# Design review of an antibody Fv against a Zeaxanthinibacter NIL domain protein

The starting design was a 220-residue antibody Fv set against a helix and a neighboring strand of a NIL domain-containing protein from Zeaxanthinibacter. Binding was never measured, and every structure and outcome here came from a predictive model.

Target sequence: MKVLAHVKDFSSISDKMKIQRNLSKIMNVRILDSDLHTQALTILCGNEFALEQAIRELDRIGLPATFQVLNGQKRSSERSPQPVI

Starting design: VH: EVQLQESGPSLVKPSQTLSLTCSVTGDSITRDYWSWIRKFPGNKLEYMGYISNSGNTYYHPSLKSRISITRDTSKNQHYLQLSSVTTEDTATYYCANLSGDYWGEGTLVTVSA VL: DIVLTQSPATLSVTPGDSVSLSCRASQSVAQLLHWYQQKSHESPRLLIKYATTSLSGIPSRFSGSGSGTDFTLSINSVETEDFGMYFCQQSFSQSYTFGGGTKLEIK

A model of the two together, with the target as the first chain:
């Protein structure tokens, strides 16, 4: 699932490095893009637990985000298996 | 298409272990996360824990000393065990896949002497 | 645990009324707040995910708003099929919690 996040306090290269360092530790989370000018962060989450972990981590490091899931809402009949690493 | 069905005894005595089975059809339990939730009298819902697609478990801290969630992938079933039950464990027990919003019908378990 | 406080406990309305149900969290849950409906003798049904995202097949009269600690489920023009219990649930903490519920009943 692709997620567009707005990080209102994202204002420096130090913040960018903080985001990259802390989110790279989360299984099934990959940063696709980060833009200081728009305060935007685009991430790929392998499942909903990965999204929860990413949002929780951004809040923990003082860079809370609002977000939108770009792949639309999942129906109860629609799922993708996620590889375990 | 995914269907979940709880089964197990409806009456359990205090101090015994409550054991429930969730039978899943329409998908493999190795492809997602599977949760147990219970609803107390008075309409209070409590999240109990999950078993992941890889077989790892998470338990709510209030239950961690008493709860076990296991699975049998060949039967496509997962199981709840809750030890040392009291009358306060009387509830309707649901198995669920929260990400897909699939729920079993629930099974009432009464703990009574 | 993150406590979710729902108000009012009971909401009595006439079909056609528009209503708002409140869920307040004891700490920020970001947008990781979800709304369920449970009718009598049924299992819970997810209405809104991530505070504002409606699921496919959910009537458009249901909408969610809020972020952080204050969340609202709105029902525009209540229909008779909407009566039942409504619960919020947070997934910000790994220790998921539910609110105490709001009963929507006919006046």
């Amino acid at each position: 699932m692709k997620v567009l996040a707005h990080v209102k306090d994202f204002s420096s290269i130090s913040d960018k490095m903080k985001i990259q360092r802390n989110l790279s530790k989360i299984m099934n989370v990959r940063i696709l893009d980060s833009d200081l000018h728009t305060q935007a962060l685009t991430i790929l989450c392998g499942n909903e637990f990965a999204l929860e972990q990413a949002i929780r981590e951004l809040d923990r490091i003082g860079l809370p985000a609002t977000f939108q899931v770009l792949n639309g809402q999942k129906r109860s009949s629609e799922r993708s298996p996620q590889p375990v690493i | 298409e995914v269907q979940l069905q709880e089964s197990g005894p409806s009456l359990v005595k205090p101090s015994q272990t409550l054991s429930l089975t969730c039978s899943v059809t329409g998908d493999s339990i190795t492809r997602d996360y599977w949760s147990w939730i219970r609803k107390f009298p008075g309409n209070k819902l409590e999240y109990m824990g999950y078993i992941s697609n890889s077989g790892n478990t998470y338990y709510h801290p209030s239950l961690k000393s008493r709860i076990s969630i296991t699975r049998d992938t060949s039967k496509n079933q997962h199981y709840l065990q809750l030890s040392s039950v009291t009358t306060e464990d009387t509830a309707t027990y649901y198995c669920a896949n929260l990400s897909g919003d699939y729920w079993g019908e629930g099974t009432l378990v009464t703990v009574s002497a | 645990d993150i406590v979710l406080t729902q108000s009012p406990a009971t909401l009595s309305v006439t079909p056609g009324d528009s209503v708002s149900l409140s869920c307040r969290a004891s700490q920020s849950v970001a947008q990781l707040l979800h709304w369920y409906q449970q009718k009598s003798h049924e299992s819970p049904r997810l209405l809104i995910k991530y505070a504002t995202t409606s699921l496919s097949g959910i009537p458009s009269r249901f909408s969610g708003s809020g972020s952080g600690t204050d969340f609202t489920l709105s029902i525009n023009s209540v229909e008779t099929e909407d009566f039942g219990m409504y619960f919020c649930q947070q997934s910000f903490s790994q220790s998921y919690t539910f609110g105490g519920g709001t009963k929507l009943e006919i006046k």

Residues are numbered sequentially along each chain, not by an antibody scheme. Binder residues are marked VH or VL.

VL made most of the initial contacts. Along the target helix, framework VL K49 formed a salt bridge with E48, VL S91 and Y96 hydrogen-bonded to E52, and VL F92 lay against R56 and D59. VL L32 and Y50 covered a hydrophobic patch formed by target L51, I55, F67 and V69, while VL Q31 bonded to the backbone of target F67. VH Y33 met target F49, and other VH residues reached the target's C-terminal tail. This design was the first lead.

Candidate 1. For binding to the target, VH R31K + VL L32F + VL T53Q was predicted to be detrimental. In CDR-H1, the lysine gave up contact with target P81 and sat near the like charge of R79. The larger VL F32 added target L51, and VL Q53 bonded to the backbone of target V69. However, the pose shifted, costing VL S91 its bonds to target E52 and R56, which may have outweighed those gains.

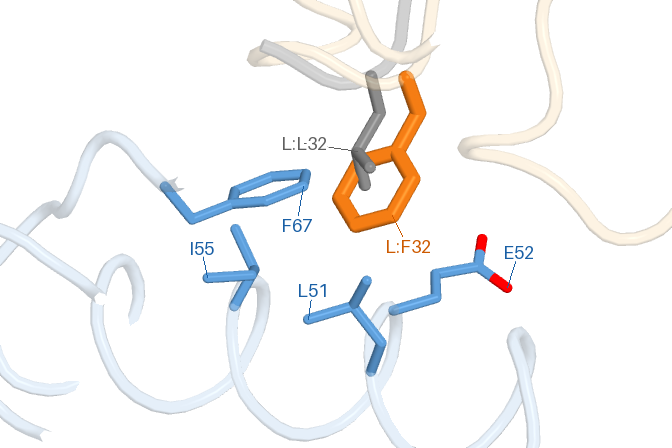
VL L32F beside target L51, E52, I55 and F67, with the old side chain gray, the new one orange and target residues blue. The close-ups each come from a single predicted structure, whose polar contacts are dashed; the text counts only contacts that most of the models share.

Candidate 2. Once VL L32M + VL S54T was introduced, the binder was expected to grip more loosely than the current lead. In CDR-L1, methionine kept leucine's contacts with target E52, I55 and F67 and added L51. In CDR-L2, VL T54 lost a marginal contact with target Q73. These contacts did not explain the decline, though a flexible methionine can cost more to immobilize than leucine.

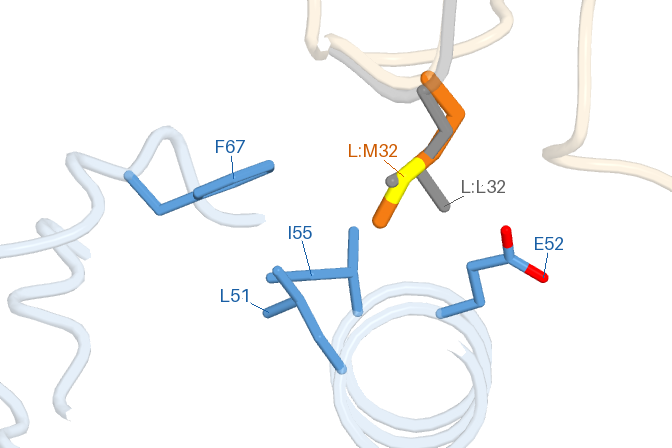
VL L32M with target L51, E52, I55 and F67.

Candidate 3. Taken as a set, VH D32G + VH Y102F + VL F92V appeared in the model to disfavor binding strongly. No reliable placement emerged, so only the old contacts could be read. VH D32 had grazed target R79, VH Y102 had rested against S76 and S77, and VL F92 had covered R56 and D59. Valine offers much less surface than a ring, and glycine could have loosened CDR-H1.

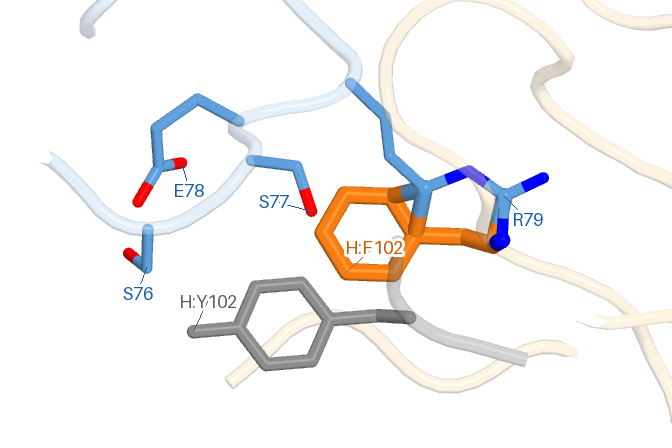
VH Y102F with target S76, S77, E78 and R79.

Candidate 4. Following VH N53S + VH Y58A + VL S91V, the complex showed impaired predicted binding. The two CDR-H2 positions had made little or no contact. In CDR-L3, valine kept the backbone bond to target R56 but had no polar group to offer E52. That loss was a plausible cause, and a new salt bridge from VH D101 to target R75 in the shifted pose evidently did not compensate.

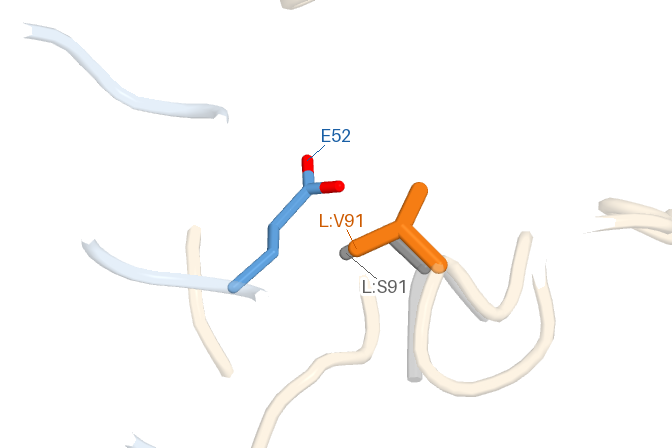
VL S91V with target E52.

Candidate 5. VH Y50M + VL S91H was computed to be beneficial for binding, and this candidate became the current lead. The pose shifted, and VH M50 in CDR-H2 settled against target F49, which the tyrosine had only brushed. Histidine, which can donate a hydrogen bond to a carboxylate, preserved the links from VL position 91 to target E52 and R56. Better nonpolar contact with the polar anchor intact may have explained the gain.

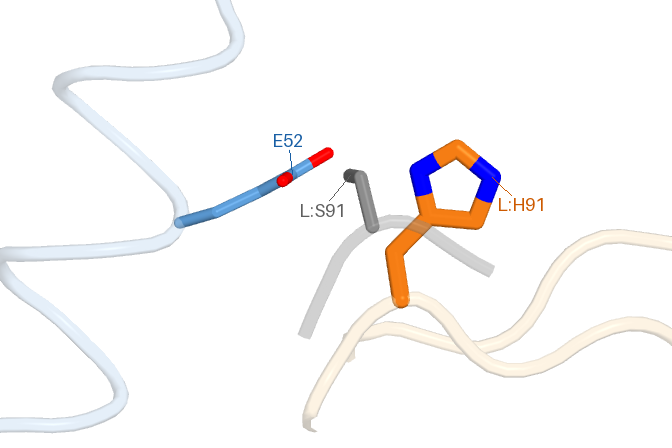
VL S91H with target E52.

Candidate 6. With VH D32N + VL L32F in place, the binder was predicted to hold the target far more loosely than the current lead. The model could not place it with confidence. In the lead, VH D32 formed a salt bridge with target R75, which neutral asparagine could not reproduce. Phenylalanine may also have crowded the space that VL L32 filled between target E52, I55 and F67.

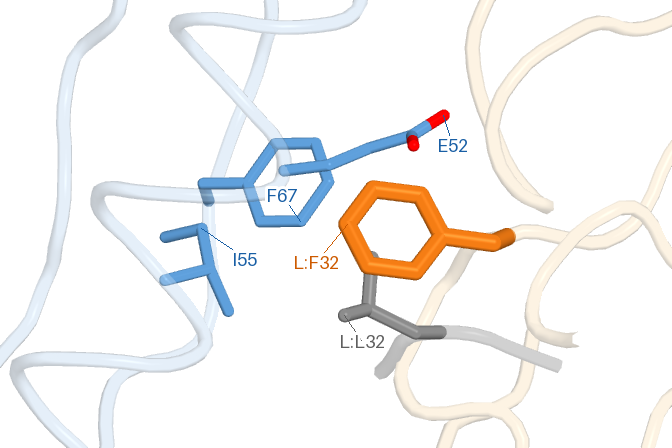
VL L32F with target E52, I55 and F67.

Candidate 7. Considered together, VL Y50N + VL F92W appeared to weigh heavily against modelled binding. The Fv adopted a different pose, with VL N50 bonding to target D33 and VL W92 lying against target K16 and M17. Both positions had left their original partners. A small polar asparagine was probably a poor substitute for the CDR-L2 tyrosine over target L51, F67 and V69, though the bulkier tryptophan could also have contributed.

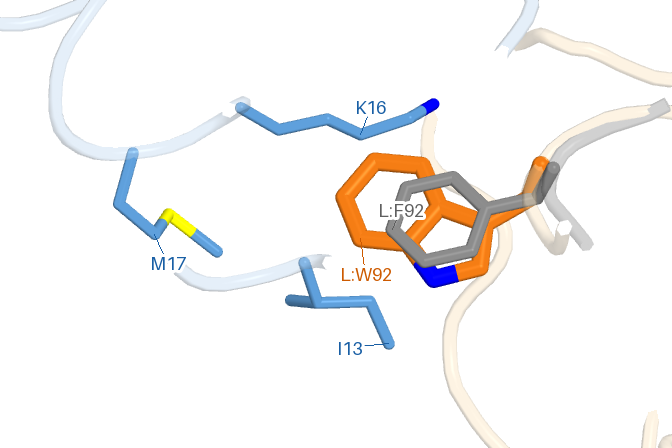
VL F92W with target I13, K16 and M17, the old binder laid onto the new pose.

Candidate 8. After VH D32N + VL S28M + VL Y50V, predicted binding was greatly impaired. No dependable pose was found. VL S28 had been peripheral, just reaching target D59, whereas the other changes removed the charge facing target R75 and the ring covering L51, F67 and V69. Valine is hydrophobic but may have been too short to span that patch.

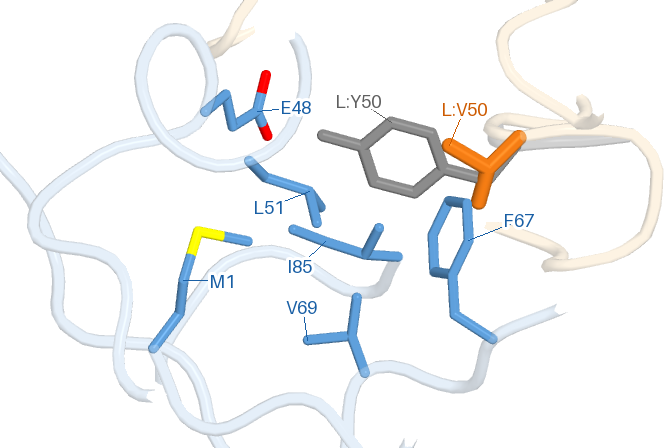
VL Y50V laid onto the earlier design's pose, with target M1, E48, L51, F67, V69 and I85.

Candidate 9. For target binding, VH Y33T + VL L32F was predicted to be highly detrimental. The binder's position became uncertain. Threonine removed the CDR-H1 ring that had met target F49, while phenylalanine again replaced the leucine beside target I55 and F67. Every candidate carrying VL L32F fell behind its lead, which cast suspicion on the change, although it was never tested alone.

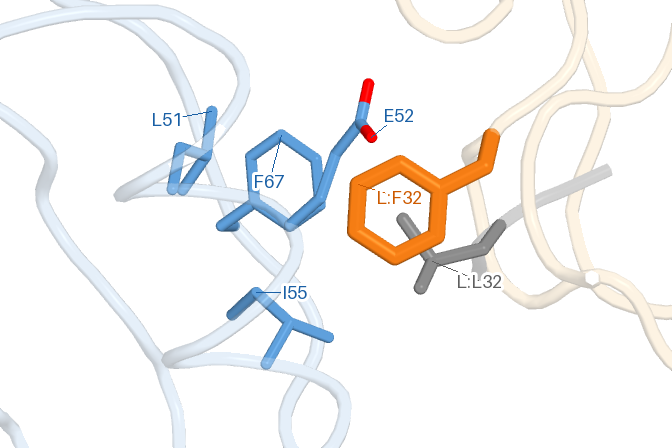
VL L32F with target L51, E52, I55 and F67.

Candidate 10. Once VL L32R + VL S56N was made, the expected grip was much weaker than the current lead's. The model settled on no trustworthy arrangement. VL S56 had made no consistent contact, so position 32 was the likelier cause. Despite the nearby target E52, a long charged arginine seemed ill suited to a site lined by I55 and F67.

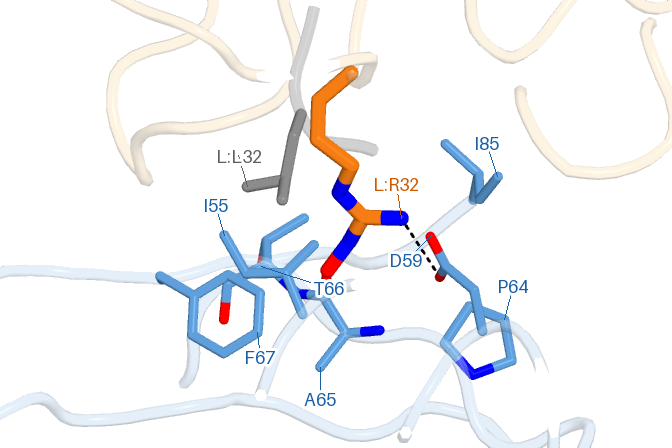
VL L32R with target I55, D59, P64, A65, T66, F67 and I85.

Candidate 11. As a pair, VL L55M + VL Q94N appeared to favor binding in the prediction, and both were carried into a new lead. The pose shifted, and the shorter CDR-L3 amide kept its contact with target F49 while gaining a hydrogen bond to R56. VL M55 only skimmed target R75, where leucine had made no lasting contact. The new bond was the more plausible contributor, but the two changes were not separated.

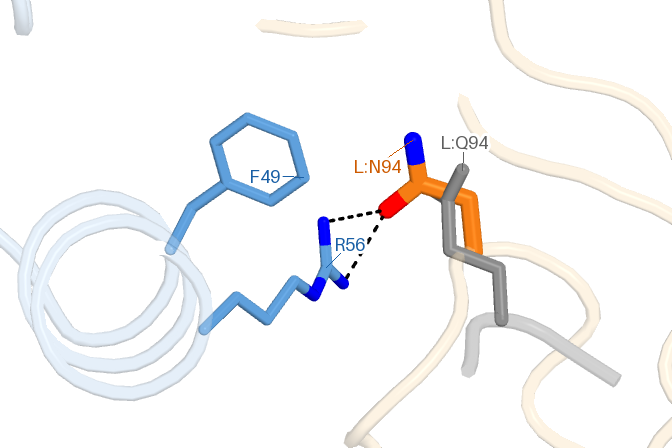
VL Q94N with target F49 and R56.

Candidate 12. Following VL Q31T + VL F92E, the complex showed severely impaired computed binding. Its geometry could not be assigned reliably. Threonine may have been too short to replace the glutamine's bond to the backbone of target F67. Glutamate might have paired with target R56, but it also removed an aromatic surface and risked repulsion from D59.

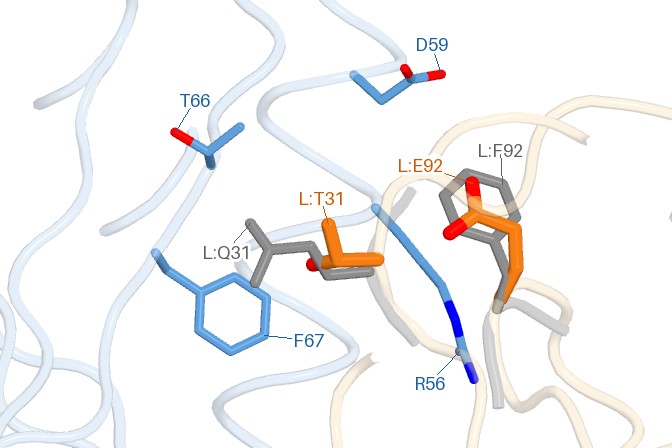
VL F92E and VL Q31T laid onto the earlier design's pose, with target R56, D59, T66 and F67.

Candidate 13. VH Y58V + VL K49N + VL Y50V was predicted to be very harmful to binding. No credible pose resulted. VH Y58 by now lay against target F49, VL K49 paired with E48, and VL Y50 covered the hydrophobic patch. Two rings and a charge were removed at once, so the damage could not be traced to one position.

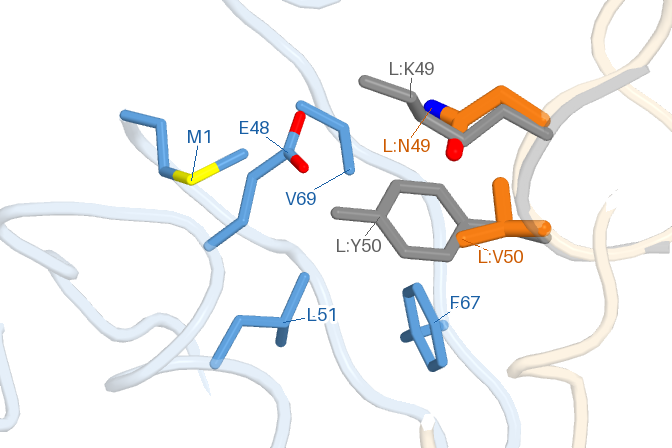
VL Y50V and VL K49N laid onto the earlier design's pose, with target M1, E48, L51, F67 and V69.

Candidate 14. With VH Y58G + VL Y50D made, the binder was expected to grip far less tightly than the current lead. Placement was again uncertain. Glycine left no side chain to meet target F49, and aspartate brought a charge to the nonpolar surface of L51, F67 and V69. Like the asparagine and valine tried at VL position 50, it lacked the breadth of tyrosine.

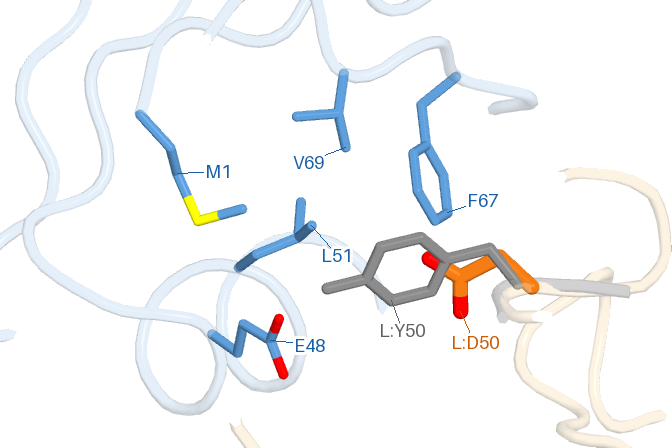
VL Y50D laid onto the earlier design's pose, with target M1, E48, L51, F67 and V69.

Candidate 15. Taken together, VH S99L + VL T53Q + VL M55L appeared to favor predicted binding strongly, and this became the current lead. VL T53 had scarcely reached target Q73, whereas the longer glutamine lay along Q68 and bonded to the backbone of F67 and V69. In CDR-H3, VH L99 kept serine's contact with target E48, and the pose shifted so that VH L98 met E48 and F49. Restoring VL L55 cost only a faint contact with target R75. The gain came despite losing the VL K49 salt bridge and bringing VH D32 near the like charge of target E48. VL T53Q had also been in candidate 1, so any benefit from it probably depended on its surroundings.

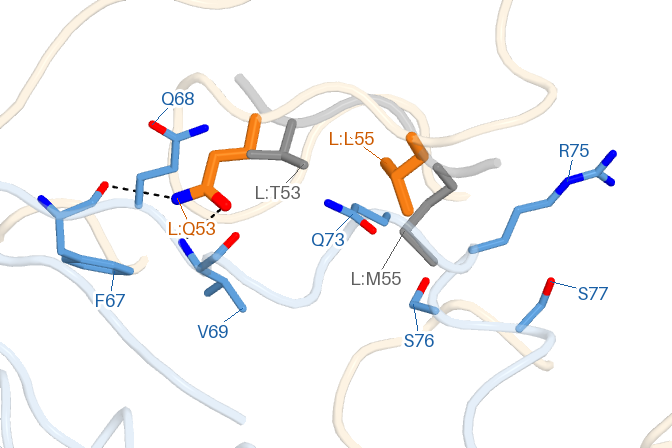
VL T53Q and VL M55L with target F67, Q68, V69, Q73, R75, S76 and S77.

Candidate 16. After VH D32N + VH L99S + VL Q53T, modelled binding was impaired. Asparagine removed the like-charge pairing with target E48, and the VL K49 salt bridge returned as the pose shifted. However, VL T53 lost the bonds to the target strand, VH S99 hardly reached target E48, and VH L98 lost its contact there. VL Y96 also lay less closely against target E52. The strand bonds and CDR-H3 contacts together seemed to matter more than the improved charge pairing.

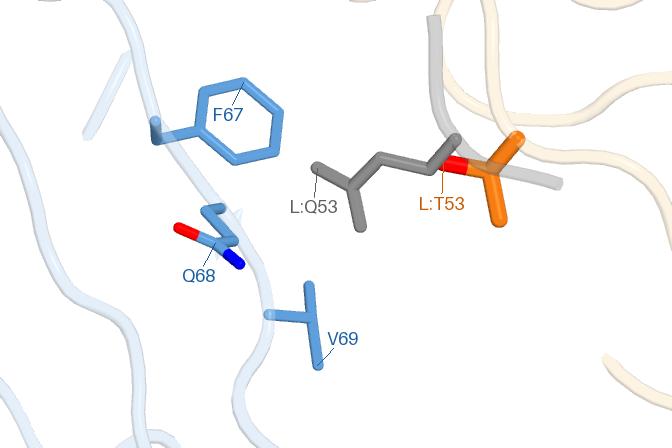
VL Q53T with target F67, Q68 and V69.

Candidate 15 was the best design overall, with a confidently modelled interface and much better predicted binding than the start. It carried VH Y50M + VH S99L + VL T53Q + VL S91H + VL Q94N.

Final design: VH: EVQLQESGPSLVKPSQTLSLTCSVTGDSITRDYWSWIRKFPGNKLEYMGMISNSGNTYYHPSLKSRISITRDTSKNQHYLQLSSVTTEDTATYYCANLLGDYWGEGTLVTVSA VL: DIVLTQSPATLSVTPGDSVSLSCRASQSVAQLLHWYQQKSHESPRLLIKYATQSLSGIPSRFSGSGSGTDFTLSINSVETEDFGMYFCQQHFSNSYTFGGGTKLEIK

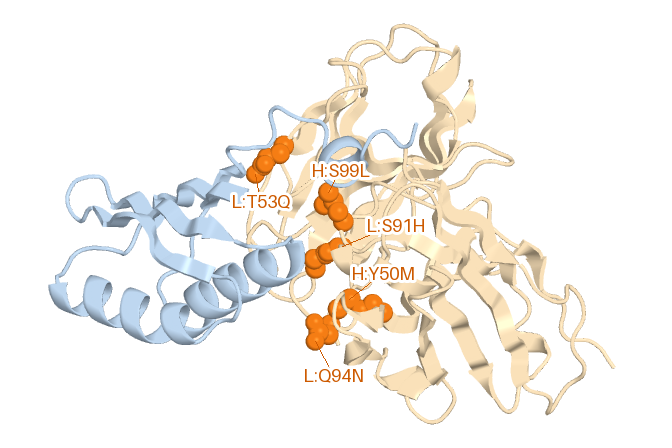
The whole final complex, with the target pale blue, the binder pale orange and side chains that differ from the start as orange spheres.

The predictions favored a binder that engaged both the helix and the adjacent strand, although no change was tested singly. The target patch of L51, I55, F67 and V69 was best covered by leucine at VL 32 and tyrosine at VL 50. The strand backbone at target F67 and V69 suited the long amides of VL Q31 and Q53. Target F49 and the side of E48 drew aromatic and nonpolar partners, namely VH Y33, M50, Y58, L98 and L99. Target E52 suited hydrogen-bond donors such as VL H91 and Y96, while target R56 took bonds from VL N94, Y96 and the CDR-L3 backbone, with VL F92 lying across it and D59.

The predictions argued against candidates that put bulkier, more flexible or charged residues at VL 32, shrank the aromatic contacts, replaced VL F92 or removed the donor at VL 91. A salt bridge to target E48 appeared dispensable when the strand bonds and CDR-H3 contacts were in place.